Biochemist: The target is a META domain-containing protein from Ideonella: MEHRPLRGTYWKVVELGGAKVAVSDRVQEPHLNFSASELRVSGSSGCNRLMGSFEHQGAALKFGPLAGTRMACLEPALASQEQQIFTQLQRVRSYRIHGDDLALLDATGQVSLKLQSVMLR

The starting minibinder is: MILASFDLEIDGKDVFVPIGRNEDGNLNYDFIIDGNDFVAVEVTPDGKAVPTMISSSKYKKLAKKLVKVAKEYTKENPEKLQ

The two are predicted to dock like this:
Amino acid sequence: MEHRPLRGTYWKVVELGGAKVAVSDRVQEPHLNFSASELRVSGSSGCNRLMGSFEHQGAALKFGPLAGTRMACLEPALASQEQQIFTQLQRVRSYRIHGDDLALLDATGQVSLKLQSVMLR
Amino acid sequence: MILASFDLEIDGKDVFVPIGRNEDGNLNYDFIIDGNDFVAVEVTPDGKAVPTMISSSKYKKLAKKLVKVAKEYTKENPEKLQ
Repeated sequence: MEHRPLRGTYWKVVELGGAKVAVSDRVQEPHLNFSASELRVSGSSGCNRLMGSFEHQGAALKFGPLAGTRMACLEPALASQEQQIFTQLQRVRSYRIHGDDLALLDATGQVSLKLQSVMLR
Repeated sequence: MILASFDLEIDGKDVFVPIGRNEDGNLNYDFIIDGNDFVAVEVTPDGKAVPTMISSSKYKKLAKKLVKVAKEYTKENPEKLQ
């Protein structure tokens, strides 16, 4: 089985802290893209775009400071989910990839986020 | 909430631009470049526009053009941005 590379892949967020991600036509799907050429991540928390730096060495992964745009997130469930995305990303210390599935893990080895690669045509 | 959106082709790139309002009353334009990178531009109620986020330094020159696009769109489309 070939695994997707961490970098240069569009990663759709499917679970946060064990719960499925909420979606809405009024926001972007939450996702991350780790740049293939720079140590930068960009994406969306749903309501807002996000960007930041990251370090990785082997399976170790840590985000630097993350910034987001400031559009009002009027649906409470989406606002809560946005806040949780930022909180969970700051806890990440490692990752693993199995095929099209990415797990971002905290310092205890528990899954903070699950993501799934999306093939773009 | 997204108030309006439009598409733009500039410097050989496809750009999708959702526009929302921040809680402080400023408009936020997300210039999403080729479905990936982005430049965010805020426009104040008095029409001043500034880039607030540029996802890669290679877009610094493009961001100057996008600031002008955000200013012009805000001036020409007040009813869409209420």

Where do they meet?

Structural biologist: Along target strands carrying Asn33, Arg40 and Arg49 to Met51, and loops including Arg26 and Ala67 to Leu74. All structures and binding effects here are computed, and none has been tested experimentally.

Biochemist: What do the binder substitutions Glu42Lys and Ser56Asn do?

Structural biologist: Glu42 forms a salt bridge with target Arg70; Ser56 grazes target Glu38. The design ranks worse. Asn56 hydrogen-bonds to target Ser37, but Arg70 loses its bridges to binder positions 42 and 24, plausibly through the charge reversal.

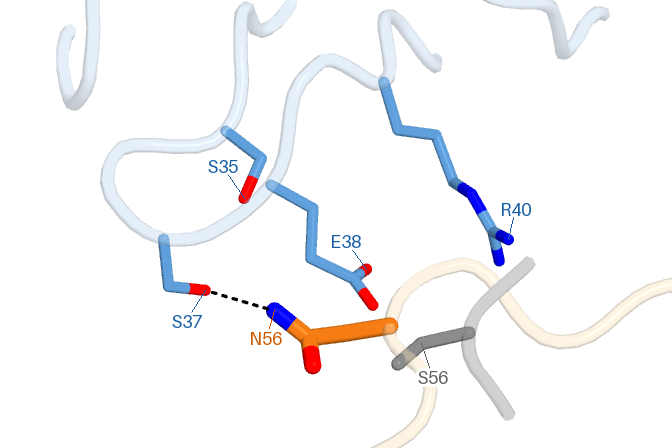
Ser56Asn near target Ser37 and Glu38, with the old side chain gray, the new orange and target residues blue. Here and below, any dashes link polar atoms that lie close in one sampled model; the text goes by what most predictions agree on, which may be fewer bonds.

Biochemist: And Phe38Tyr with Ala40Tyr?

Structural biologist: On one binder strand, Phe38 rests against target Arg49, Leu50 and Met51, while Ala40 skims target Thr69. The predicted loss is large, with no reliable placement of the binder. Two tyrosines may overcrowd this face.

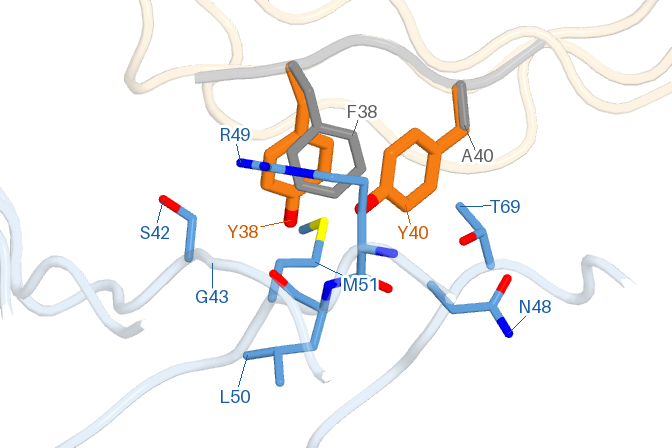
Phe38Tyr and Ala40Tyr overlaid on the earlier pose, near target Arg49, Met51 and Thr69.

Biochemist: Gly20Phe with Glu23Asn?

Structural biologist: Strand residue Gly20 brushes target Met71, and loop residue Glu23 lies against target Ala72. The modelled interaction gets much weaker and its geometry uncertain. Perhaps a ring cannot fit where glycine sits.

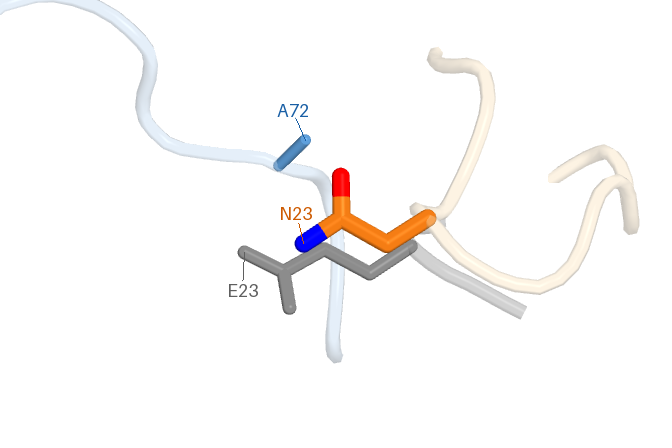
Glu23Asn overlaid on the earlier pose, beside target Ala72.

Biochemist: What about Asn28Ala and Val41Ile?

Structural biologist: Both are strand positions: Asn28 contacts target Thr69 and Met71, while Val41 has no lasting partner. The pair is computed to be strongly unfavorable, leaving no dependable pose. Trimming Asn28 may remove support for that target loop.

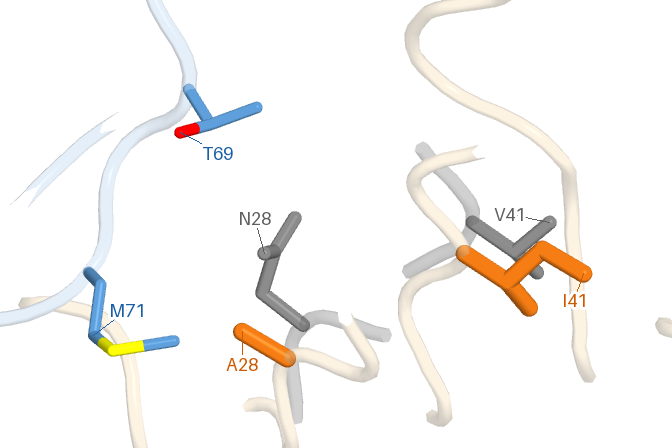
Asn28Ala and Val41Ile with target Thr69 and Met71.

Biochemist: Ile2Phe, Glu42Val and Ser56Pro together?

Structural biologist: Loop residue Ile2 lightly touches target Arg26 and Met71; the others meet target Arg70 and Glu38 as before. This ranks far worse. Without a trustworthy pose, I cannot separate added bulk, lost charge and a stiffened loop.

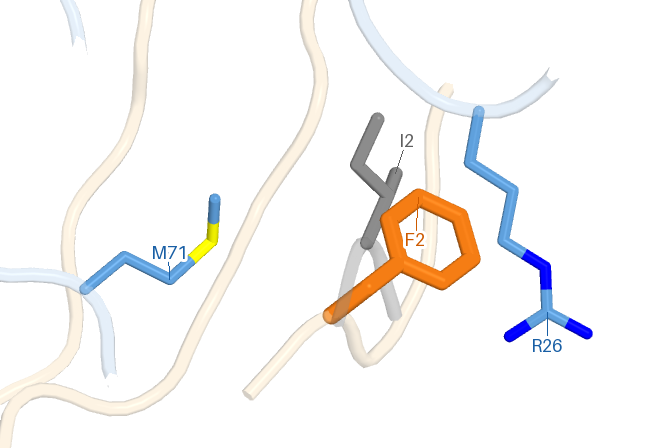
Ile2Phe beside target Arg26 and Met71.

Biochemist: Phe38Ala with Ser55Phe?

Structural biologist: Phe38 covers target Arg49 to Met51, and loop residue Ser55 grazes target Arg40 and Met51. The design is predicted to bind far more weakly, with no clear docking arrangement. Removing the ring at 38 probably leaves a hollow, though Phe55 could also interfere.

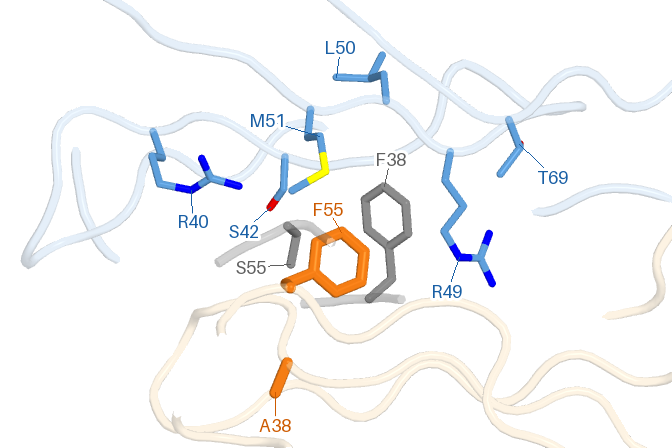
Ser55Phe and Phe38Ala near target Arg40, Arg49 and Met51.

Biochemist: How about Met1Gln and Arg21Tyr?

Structural biologist: Terminal Met1 and strand residue Arg21 both make backbone hydrogen bonds with target Ala72, and Met1 leans on target Arg26. This is a predicted gain, so both substitutions carry forward. The backbone bonds persist and Gln1 also reaches target Leu74, which may help, although neither change is isolated.

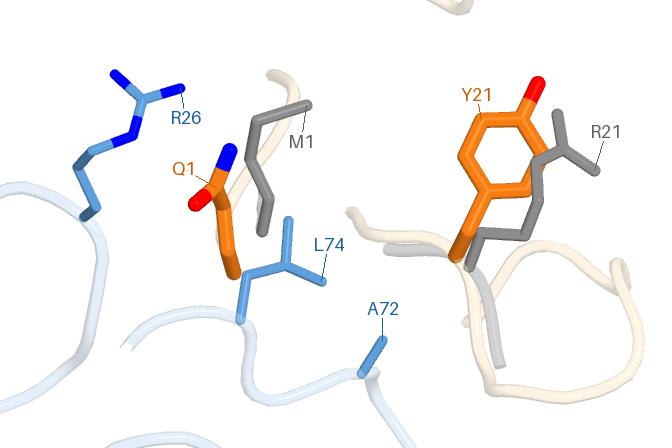
Met1Gln and Arg21Tyr with target Arg26, Ala72 and Leu74.

Biochemist: From there, Gln1Tyr, Pro18Met and Asn36Leu?

Structural biologist: Gln1 has those same contacts. On the strands, Pro18 skims target Gln28 and Met71, while Asn36 hydrogen-bonds to target Asn33 and, through its backbone, Arg49. The ranking is about unchanged, so none is kept. Tyr1 bonds to target Glu75 and Met18 meets target Gln28, but leucine cannot keep the Asn33 hydrogen bond. These effects may cancel.

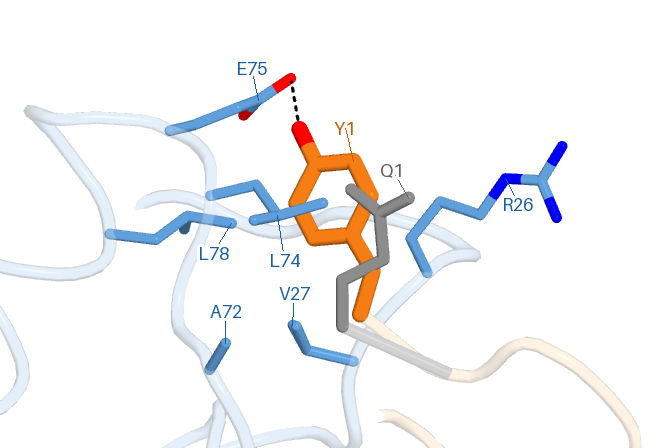
Gln1Tyr near target Arg26, Leu74 and Glu75.

Biochemist: Asp24Gly with Asn28Ser?

Structural biologist: Loop residue Asp24 pairs with target Arg70, and Asn28 sits against target Met71. The modelled interaction gets weaker. The salt bridge disappears and the shorter serine hardly reaches Met71; either could be responsible.

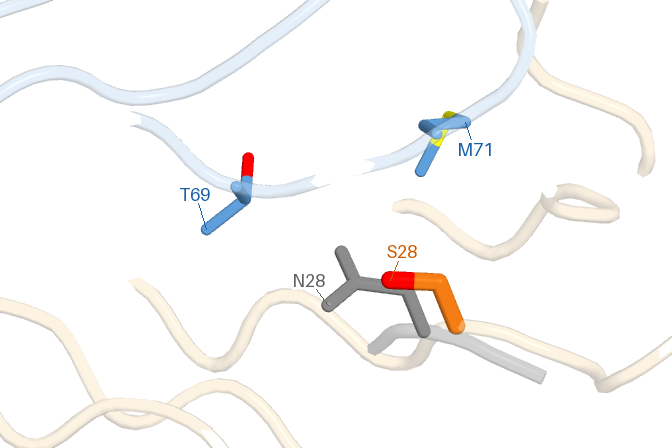
Asn28Ser beside target Thr69 and Met71.

Biochemist: Leu3Ile with Asn28Gln?

Structural biologist: Leu3, on the first strand, makes no stable target contact; Asn28 again touches target Met71. This ranks better and becomes the best design so far. Gln28 hydrogen-bonds to target Thr69 and the backbone of Arg70 and Met71, while binder Glu23 replaces Glu42 as Arg70's salt-bridge partner. Ile3 still has no partner, so glutamine's extra reach is the likelier explanation.

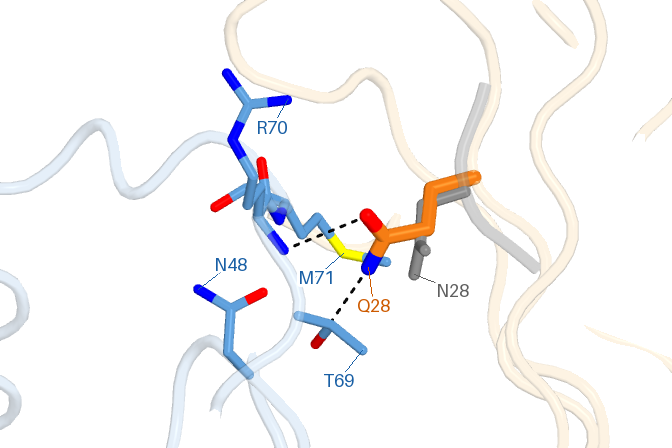
Asn28Gln with target Thr69, Arg70 and Met71.

Biochemist: What happens with Pro18Ser and Glu23Ser?

Structural biologist: Pro18 brushes target Met71, while Glu23 holds target Arg70 by both charge and a backbone hydrogen bond. The result is a predicted loss. Both serines make only glancing contact, and losing Glu23's grip probably matters, even though binder Glu42 regains its bridge.

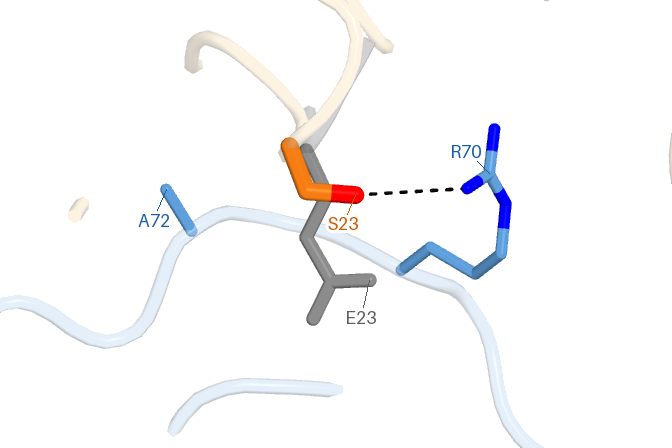
Glu23Ser near target Arg70 and Ala72.

Biochemist: Asn22Asp, Glu23Tyr and Tyr73Phe?

Structural biologist: Strand residue Asn22 and neighboring Glu23 engage target Arg70; Tyr73, in the binder's helix, has no steady target partner. The combination is computed to be favorable, and all three are kept. Tyr23 gives up Arg70 to lie on target Ala72 and hydrogen-bond to the backbone of Cys73. Binder Gln28 adds a bond to target Asn48. Asp22 stays against Arg70, perhaps making up for the charge removed next door.

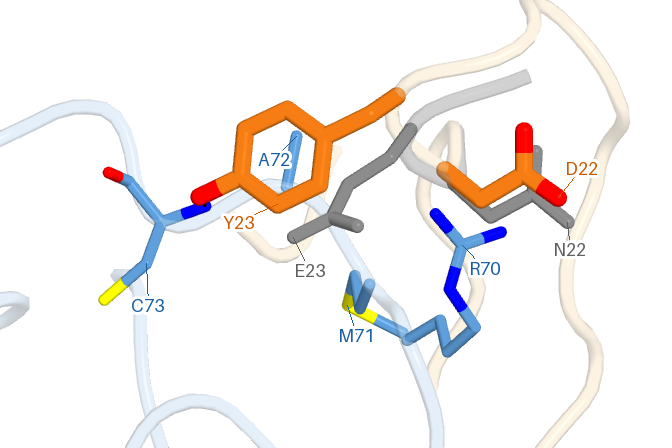
Glu23Tyr and Asn22Asp with target Arg70, Ala72 and Cys73.

Biochemist: And Gln28Trp with Asn36Thr?

Structural biologist: Gln28 bonds to target Asn48 and Thr69 through Met71; Asn36 contacts target Asn33, Ser42 and Arg49. The design ranks far worse. Thr36 keeps those neighbors, but Trp28 offers packing without the hydrogen bonds, and binder Asp37 loses its bridge to target Arg40. Bulk seems a poor replacement for the amide's network.

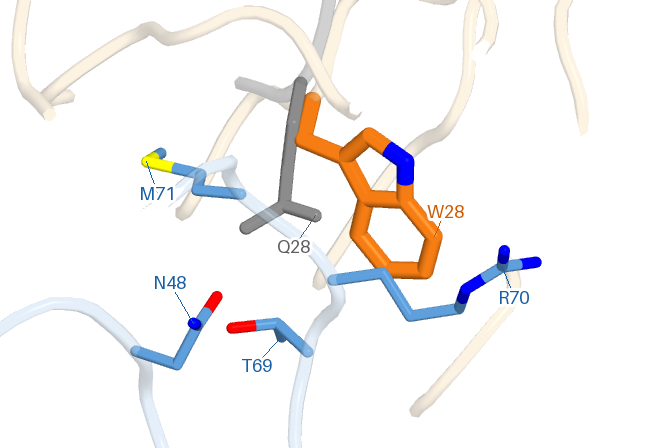
Gln28Trp among target Asn48, Thr69, Arg70 and Met71.

Biochemist: Asp24Asn with Ser56Asp?

Structural biologist: Asp24 now lacks a regular partner, and Ser56 grazes target Glu38 and Arg40. Predicted binding hardly moves, and neither is retained. Asp56 bridges to Arg40 but approaches the negative Glu38, so repulsion may offset attraction.

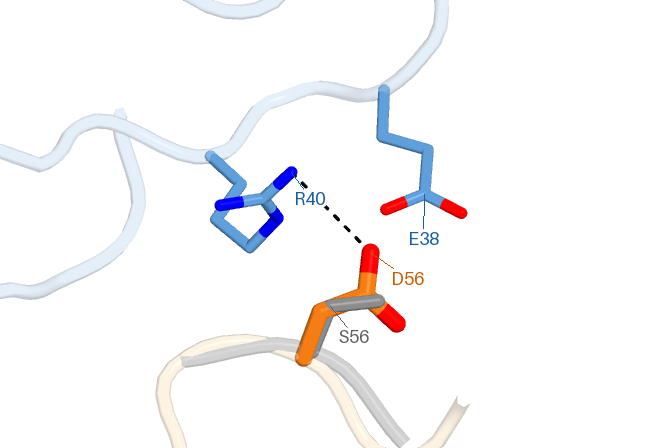
Ser56Asp beside target Glu38 and Arg40.

Biochemist: Ile32Gln, Ala40Leu and Ile54Ala?

Structural biologist: All lie on strands. Ile32 presses against target Arg49, while Ala40 and Ile54 skim target Thr69 and Met51, respectively. There is a large predicted loss. Gln32 scarcely reaches Arg49, which Leu40 now contacts, and binder Gln28 loses its bond to target Asn48. Altered nonpolar packing may shift the sheet, but other contacts form too, so the size of the loss is not well explained.

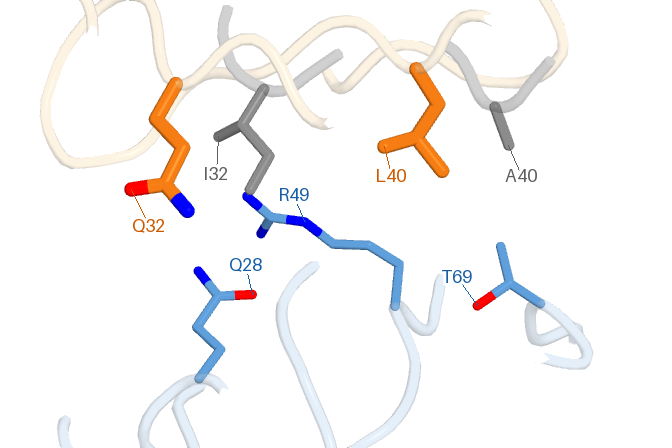
Ile32Gln and Ala40Leu near target Gln28, Arg49 and Thr69.

Biochemist: Asp30Thr with Phe38Trp?

Structural biologist: Strand residue Asp30 rests on target Arg49, and Phe38 covers target Arg49 to Met51. This is predicted to bind more weakly. Thr30 makes only slight contact; Trp38 extends to target Thr69, while binder Gln28 loses its bonds to that residue and target Asn48. The larger ring may disturb the network.

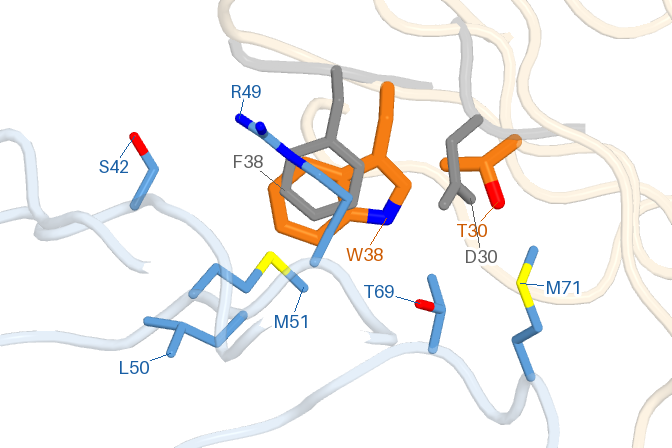
Phe38Trp and Asp30Thr with target Arg49, Met51 and Thr69.

Biochemist: Which design is best overall?

Structural biologist: The one carrying Met1Gln, Leu3Ile, Arg21Tyr, Asn22Asp, Glu23Tyr, Asn28Gln and Tyr73Phe. It ranks far better than the start, with a confidently predicted interface.

Its sequence is: QIIASFDLEIDGKDVFVPIGYDYDGNLQYDFIIDGNDFVAVEVTPDGKAVPTMISSSKYKKLAKKLVKVAKEFTKENPEKLQ

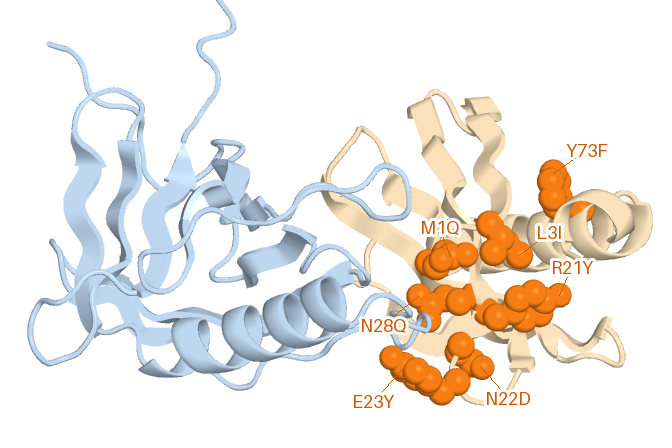
The final complex, with the target pale blue, the binder pale orange and side chains that differ from the start as orange spheres.

Biochemist: So what does this target want from a binder?

Structural biologist: The predictions favor hydrogen bonds to its loops alongside closely fitted packing on its strands. At binder position 28, that means glutamine, whose amide reaches target Asn48 and Thr69 through Met71. Binder positions 1 and 21 hold target Ala72 through their backbones, Tyr23 supplies a ring and a hydrogen bond nearby, and Asp22 places an acid by target Arg70. On the strands, the models favor nonpolar Phe38 and Ile32 against target Arg49, with Asp30 alongside; binder Met53, never varied, covers target Met51 and Ala67 to Thr69.

They disfavor designs that shrink position 28 or make it aromatic, replace Phe38, enlarge Gly20 or Ala40, or strip acidic partners from target Arg70 without compensation. Because the substitutions come in groups, each of these preferences remains an inference.